Interviewer: A binder here must cover exposed hydrophobic side chains while satisfying the polar groups of nearby strands and loops. The target is a PepSY domain-containing protein from Crenothrix polyspora.

Target: MRHYILKLSFLVLTVCSISAYAEVLSKEAIPEKIMQHINKKHPKAIDISAETTKHFGQDVTEVHLKENGVSAIEIYRSNGNYHVSGINIAADDLMFATSRENLKKVFPEYAIKEAFLIVNPNGVGEEFDVILEAAGKQWDVSIDKAGNVEKKELN

Starting binder: MTYYDNMSPEEKRRAKIAMLALELQQPNLPPEKKEEIFEEIVELFQVVKEKAEEENNEELKDAVESQREALEGIARKYGLTGYLPRLQ

Predicted structure:
Amino acid sequence: MRHYILKLSFLVLTVCSISAYAEVLSKEAIPEKIMQHINKKHPKAIDISAETTKHFGQDVTEVHLKENGVSAIEIYRSNGNYHVSGINIAADDLMFATSRENLKKVFPEYAIKEAFLIVNPNGVGEEFDVILEAAGKQWDVSIDKAGNVEKKELN
Amino acid sequence: MTYYDNMSPEEKRRAKIAMLALELQQPNLPPEKKEEIFEEIVELFQVVKEKAEEENNEELKDAVESQREALEGIARKYGLTGYLPRLQ
Repeated sequence: MRHYILKLSFLVLTVCSISAYAEVLSKEAIPEKIMQHINKKHPKAIDISAETTKHFGQDVTEVHLKENGVSAIEIYRSNGNYHVSGINIAADDLMFATSRENLKKVFPEYAIKEAFLIVNPNGVGEEFDVILEAAGKQWDVSIDKAGNVEKKELN
Repeated sequence: MTYYDNMSPEEKRRAKIAMLALELQQPNLPPEKKEEIFEEIVELFQVVKEKAEEENNEELKDAVESQREALEGIARKYGLTGYLPRLQ
């Protein structure tokens, strides 16, 4: 019965689809409260996108943008309140040796593509976020002040 | 080119303070190293504060005061209260 086989396959695909919730949002899908803050802080921003994800166990909306040719990150709590921002940095100049050691434990060989210092509104660093290539893939990697590494494979 | 590369010297100093504050909070850092890092933070912050007052820029002064309060919290958390007068 081909019809019943297709229904079973559909159920399996539905379960798999449910498990894939961390999705990129287009600019139009970004909550208005967040866009108001983005437009005020980055009036010339282009290539605005976002994703809903977890950031060391906290639900956040992470907004990516370019302004004047430079990438920036702004991170908002689930209620739309501003949480932290990312400063695009040269990884070699501002990353700690201990952070590089911890990355090496997770990725024996890697190439950093972009690095961000995540800074609280009060001007204190919170963590590093890096985009790197390793094992033939691209990764979004966060390294917190305790040295914990969280990784997420990029498509 | 990075956003950091396009910063003014004053903005770079504030970013460096933010970076050093993150480094200071890493686990297993020897107390002597924490003190070295905080000494550098205080030296940078004194310049940042002086420049903010010279420019008479209220937005910058507010940002500097917010950073001062956070640095005071870090000093208290890590037993570095001897530096508090230099943060004034």

Designer: All structures and binding effects here are computed, not measured. Each mutant is compared with the template, the best design so far.

Interviewer: What does M1L do?

Designer: It ranks about the same, so the template stays. Methionine and leucine alike only graze target Asn88 from the binder's tip.

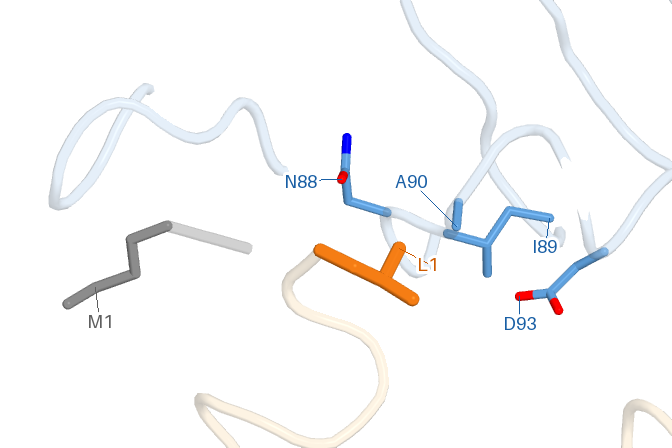
M1L near target Asn88 and Ile89, with the old binder overlaid on the new pose; old side chains are gray, new ones orange and target residues blue. Here and below, any dashes link polar atoms that lie close in one sampled model; the discussion ignores those that don't recur across predictions.

Interviewer: And Y4L with Q26V?

Designer: This mutant ranks better and becomes the template. Leu4 gives up tyrosine's faint contact with target Asn88. Val26, in a loop, rests against target Phe96 as glutamine did, perhaps suiting the ring because it is nonpolar. Binder Tyr3 also gains target Ile89, and binder Asn6 hydrogen-bonds to the target's Asn68 backbone, while binder Ala70 leaves target Asn122. Neither edit can be credited alone.

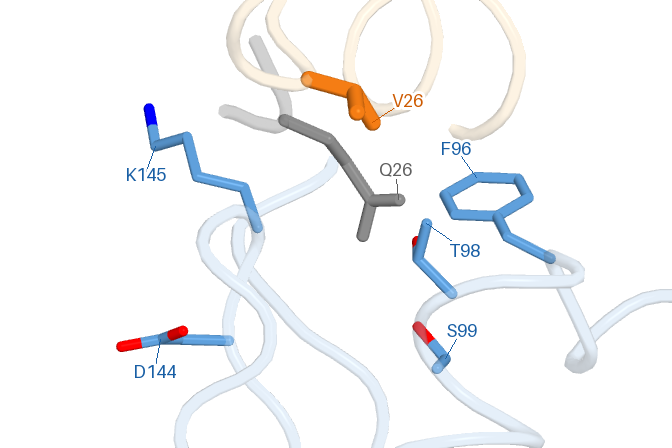
Q26V with target Phe96 and Lys145.

Interviewer: What about Y3E and Q25M?

Designer: They rank far worse, with no reliable binding pose. In the template, Tyr3 lies against target Val70, Asn88 and Ile89, while Gln25, in the first helix, brushes target Val124 and Lys145. Glutamate may put a charge against hydrophobic surface, and methionine lacks glutamine's amide, but their effects cannot be separated.

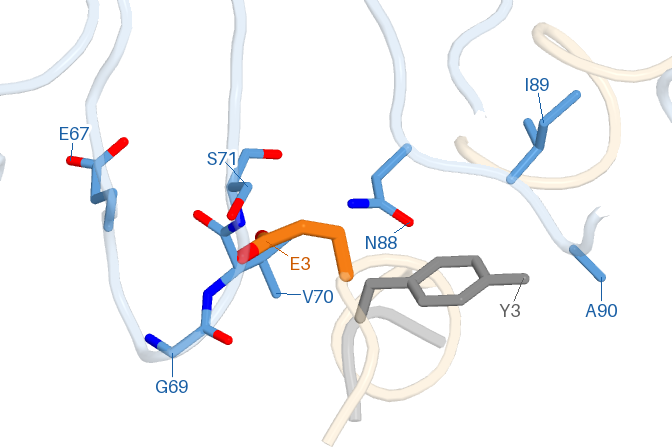
Y3E overlaid on the earlier pose, near target Val70, Asn88 and Ile89.

Interviewer: How does L22K fare?

Designer: It is predicted to destabilize the complex greatly, and no convincing pose emerges. From the first helix, Leu22 nestles among target Phe96, Gly125, Glu126, Glu127, Phe128 and Lys145. The glutamates might seem to invite lysine, but the two aromatic rings probably favor a hydrocarbon, and burying a charge is costly.

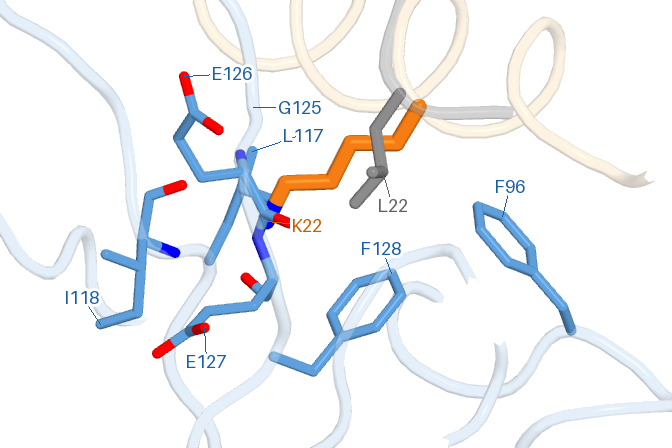
L22K overlaid on the earlier pose, with target Phe96, Glu126, Glu127 and Phe128.

Interviewer: Suppose we combine Y3K and Q67A.

Designer: That ranks far worse. Lys3 keeps target Val70 and Asn88 but loses Ile89. In the third helix, Gln67 had hydrogen-bonded to the target's Gly123 backbone; alanine's methyl cannot, and merely skims target Asn122. Binder Asn6 also lets go of target Asn68, though binder Gln25 settles against target Lys145. Either edit could be responsible.

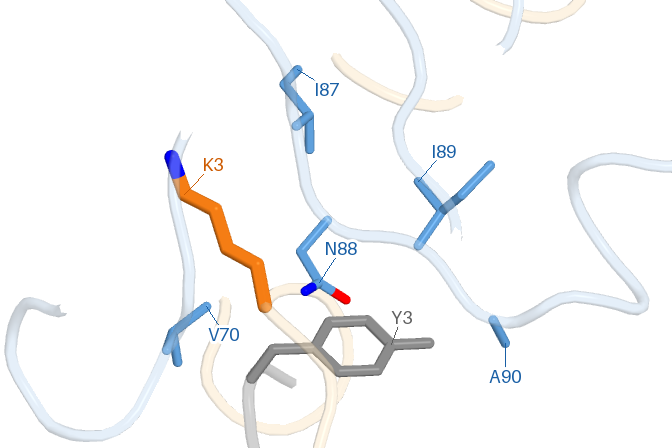
Y3K with target Val70, Asn88 and Ile89.

Interviewer: What happens with A21G and E23D?

Designer: The mutant ranks much worse and cannot be placed with confidence. Binder Ala21 had touched target Val124, and binder Glu23 had leaned on target Phe96. Both edits shorten a contacting side chain and introduce a poorer helix former, so they may loosen the first helix too.

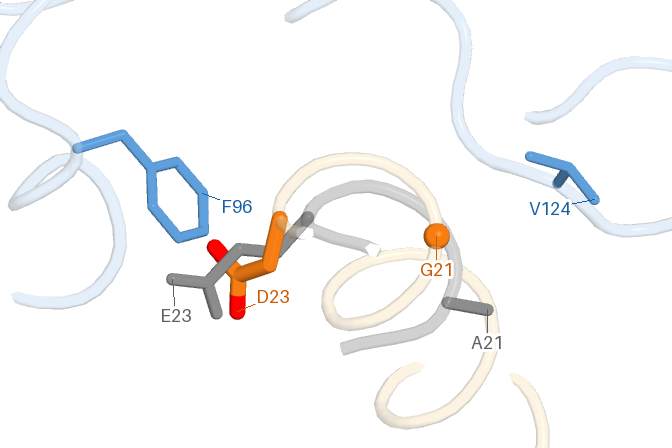
A21G and E23D with target Val124 and Phe96.

Interviewer: And A18W?

Designer: A large destabilization is predicted, leaving the pose uncertain. Binder Ala18 fits against target Val119 and Val124, close enough for a backbone hydrogen bond with target Gly125. So tight an approach probably leaves no room for an indole ring.

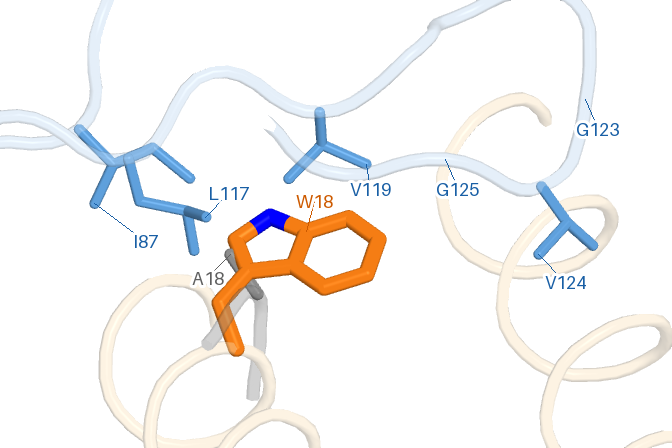
A18W with target Val119, Val124 and Gly125.

Interviewer: What does Y3Q do?

Designer: It is predicted to stabilize the complex and is carried forward. Gln3 keeps target Val70 and Asn88, trades Ile89 for Ala72 and Ile87, and hydrogen-bonds to the Asn88 backbone through both its main chain and its side chain. A slim, neutral amide seems to let the binder's tail pair with this strand. Binder Thr2 picks up target Ile89 and binder Ser66 meets target Asn122, while binder Asn6 loses its hold on target Asn68 and Val70.

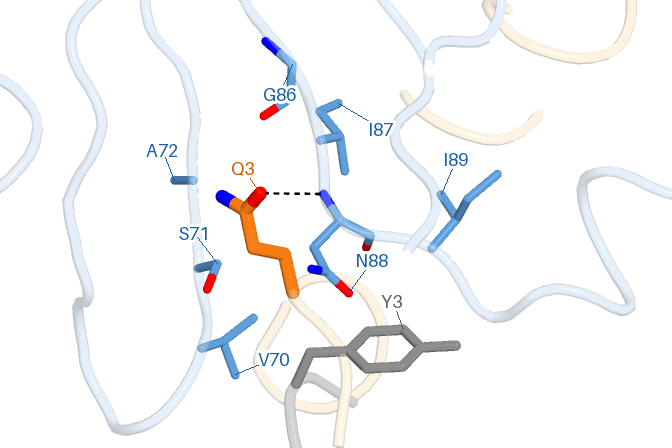
Y3Q with target Val70, Ala72, Ile87 and Asn88.

Interviewer: How about M1L on this template?

Designer: The ranking is essentially unchanged, and Met1 stays. Both side chains lie against target Val70, apparently offering similar hydrophobic cover. A hydrogen bond appears between binder Gln25 and target Lys145, without evident benefit.

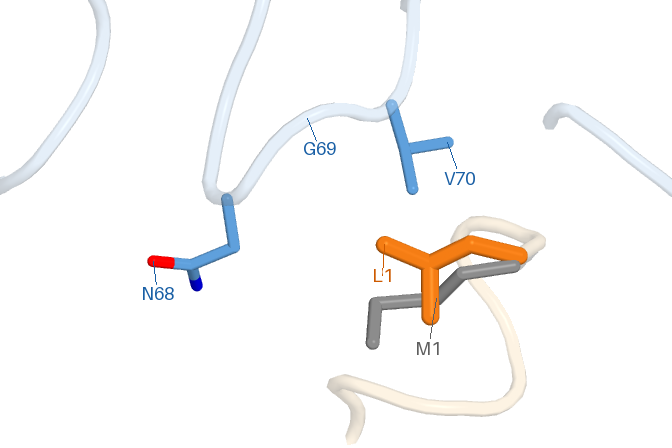
M1L beside target Val70.

Interviewer: And L22A together with S66K?

Designer: They rank far worse, and no dependable pose is found. Alanine would leave much of leucine's space beside target Phe128 empty, while lysine adds length and charge where binder Ser66 met target Asn122. The cavity is a plausible cause, though it is not isolated.

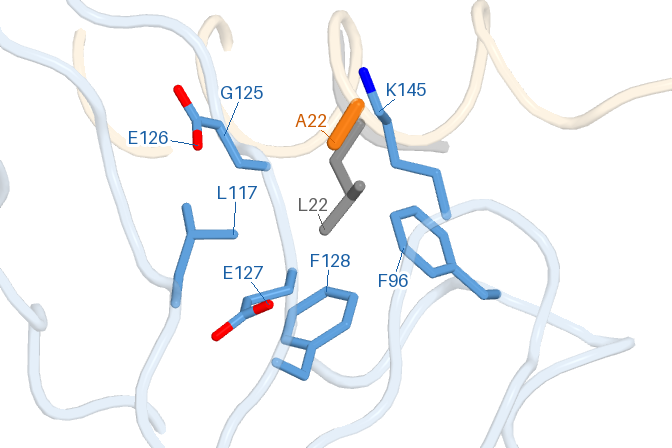
L22A with target Phe96, Phe128 and Lys145.

Interviewer: What about A18L with L22I?

Designer: This pair is predicted to destabilize the complex severely, with the pose unresolved. Leu18 may crowd target Val119 and Val124, as tryptophan presumably did. Ile22 remains hydrophobic but branches nearer the backbone, which could spoil the fit against the target stretch from Gly125 to Phe128. Either might suffice.

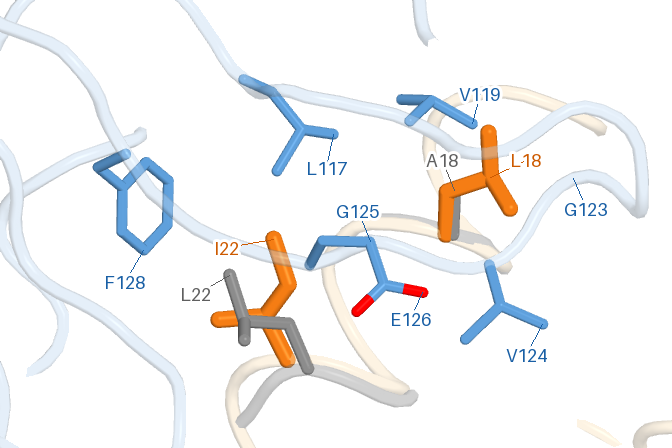
A18L and L22I overlaid on the earlier pose, with target Val119, Val124 and Phe128.

Interviewer: How do L22A and Q67L fare?

Designer: Far worse is how they rank, again without a trustworthy pose. Ala22 offers little to fill the space by target Phe128, and Leu67 has no polar group to replace glutamine's bond to target Gly123. How the loss divides between them is unknown.

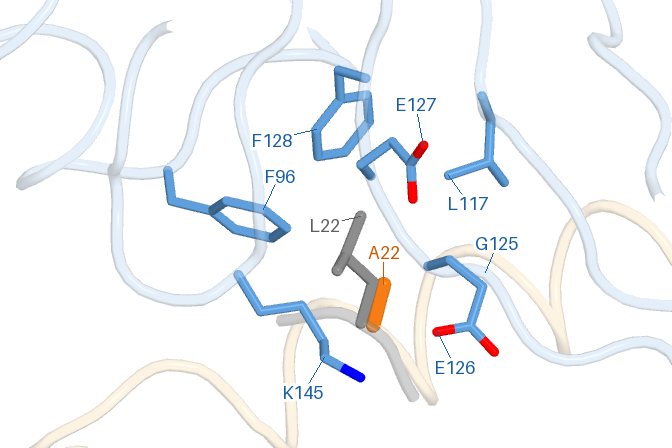
L22A among target Gly125, Glu126, Glu127 and Phe128.

Interviewer: And A15V with L20Y?

Designer: That mutant ranks better and becomes the template. Both edits lie in the first helix. Ala15 only brushed target Leu117, whereas the larger valine reaches target Ile87, a good hydrophobic match. Neither Leu20 nor Tyr20 touches the target consistently, and binder Gln25 gains a hydrogen bond to target Lys145. Valine offers the more direct explanation, but tyrosine may contribute.

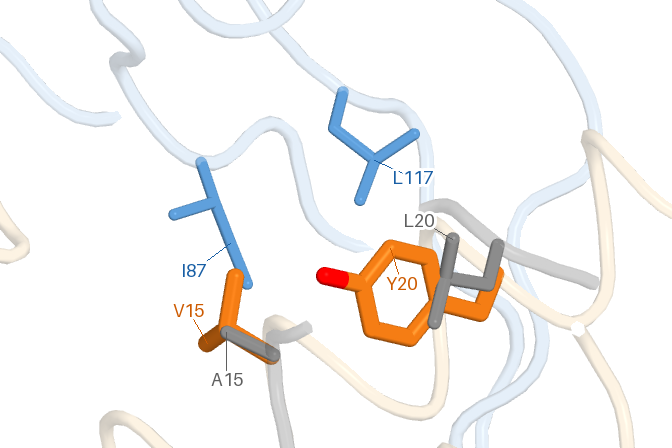
A15V and L20Y, with target Ile87 and Leu117.

Interviewer: What comes of N6E and A70I?

Designer: A large destabilization is predicted. Asn6 lightly touched target Asn68 and Val70; Glu6 grazes only the latter. In the third helix, Ile70 presses on target Asn122 and Val124, which alanine just skimmed. Binder Met7 gains target Ile87, but binder Ile74 loses target Val124 and binder Gln3 loses target Ala72. The added bulk may displace existing contacts, although the new charge could also matter.

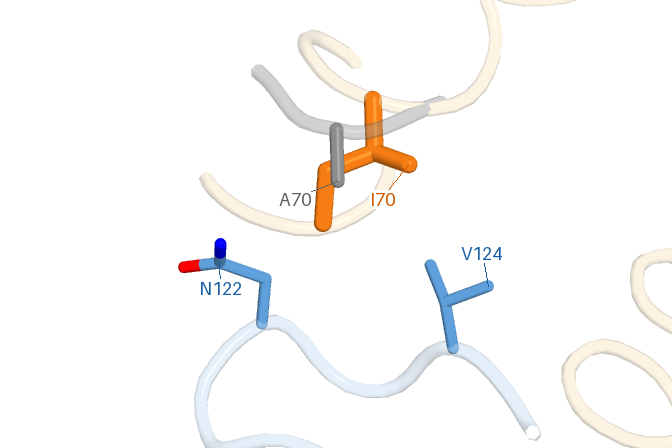
A70I with target Asn122 and Val124.

Interviewer: And R14F with Q67N?

Designer: The mutant ranks much worse. Phe14, like arginine, hardly reaches target Gly123. Asn67, a methylene shorter than glutamine, bonds to the target backbone at Asn122 instead of Gly123, and binder Gln3 again loses target Ala72. Reach may matter at position 67, but these modest shifts do not fully explain the drop.

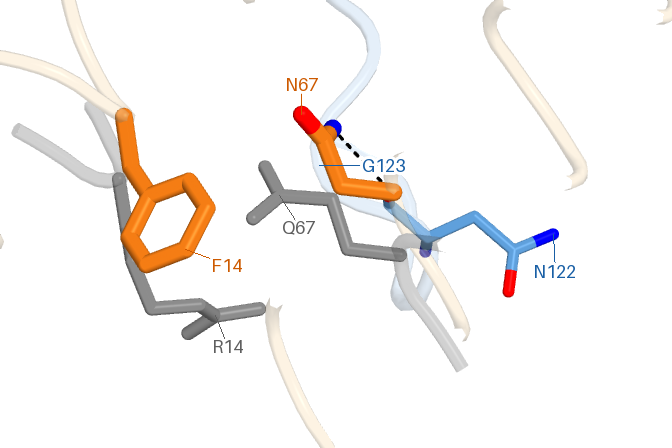
R14F and Q67N with target Asn122 and Gly123.

Interviewer: Which design comes out best overall?

Designer: The one carrying Y3Q, Y4L, A15V, L20Y and Q26V. It ranks far better than the start, with a confidently predicted interface.

Its sequence: MTQLDNMSPEEKRRVKIAMYALELQVPNLPPEKKEEIFEEIVELFQVVKEKAEEENNEELKDAVESQREALEGIARKYGLTGYLPRLQ

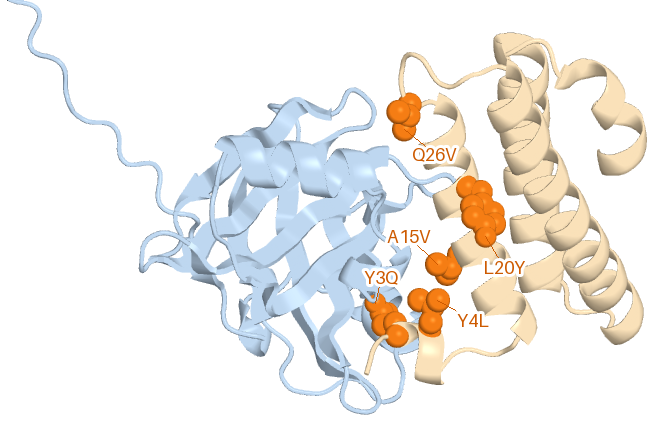
The final complex, with the target pale blue, the binder pale orange and side chains that differ from the start as orange spheres.

Interviewer: So what does this target want from a binder?

Designer: The predictions favor a close-fitting first helix: small Ala18 against target Val119 and Val124, Leu22 between target Phe96 and Phe128, and hydrophobic Met19 on target Leu94 and Leu117. Neutral amides supply backbone hydrogen bonds on either side, binder Gln3 to target Asn88 and binder Gln67 to target Gly123. Val15 and Val26 accompany improvements, though each arrives with another edit, and position 1 accepts methionine or leucine.

The clearest things to avoid are great bulk at binder position 18 and lysine at 22. Paired edits also argue, less firmly, against charge at 3, shrinking 21, 22 or 23, enlarging 70, and replacing the glutamine at 67.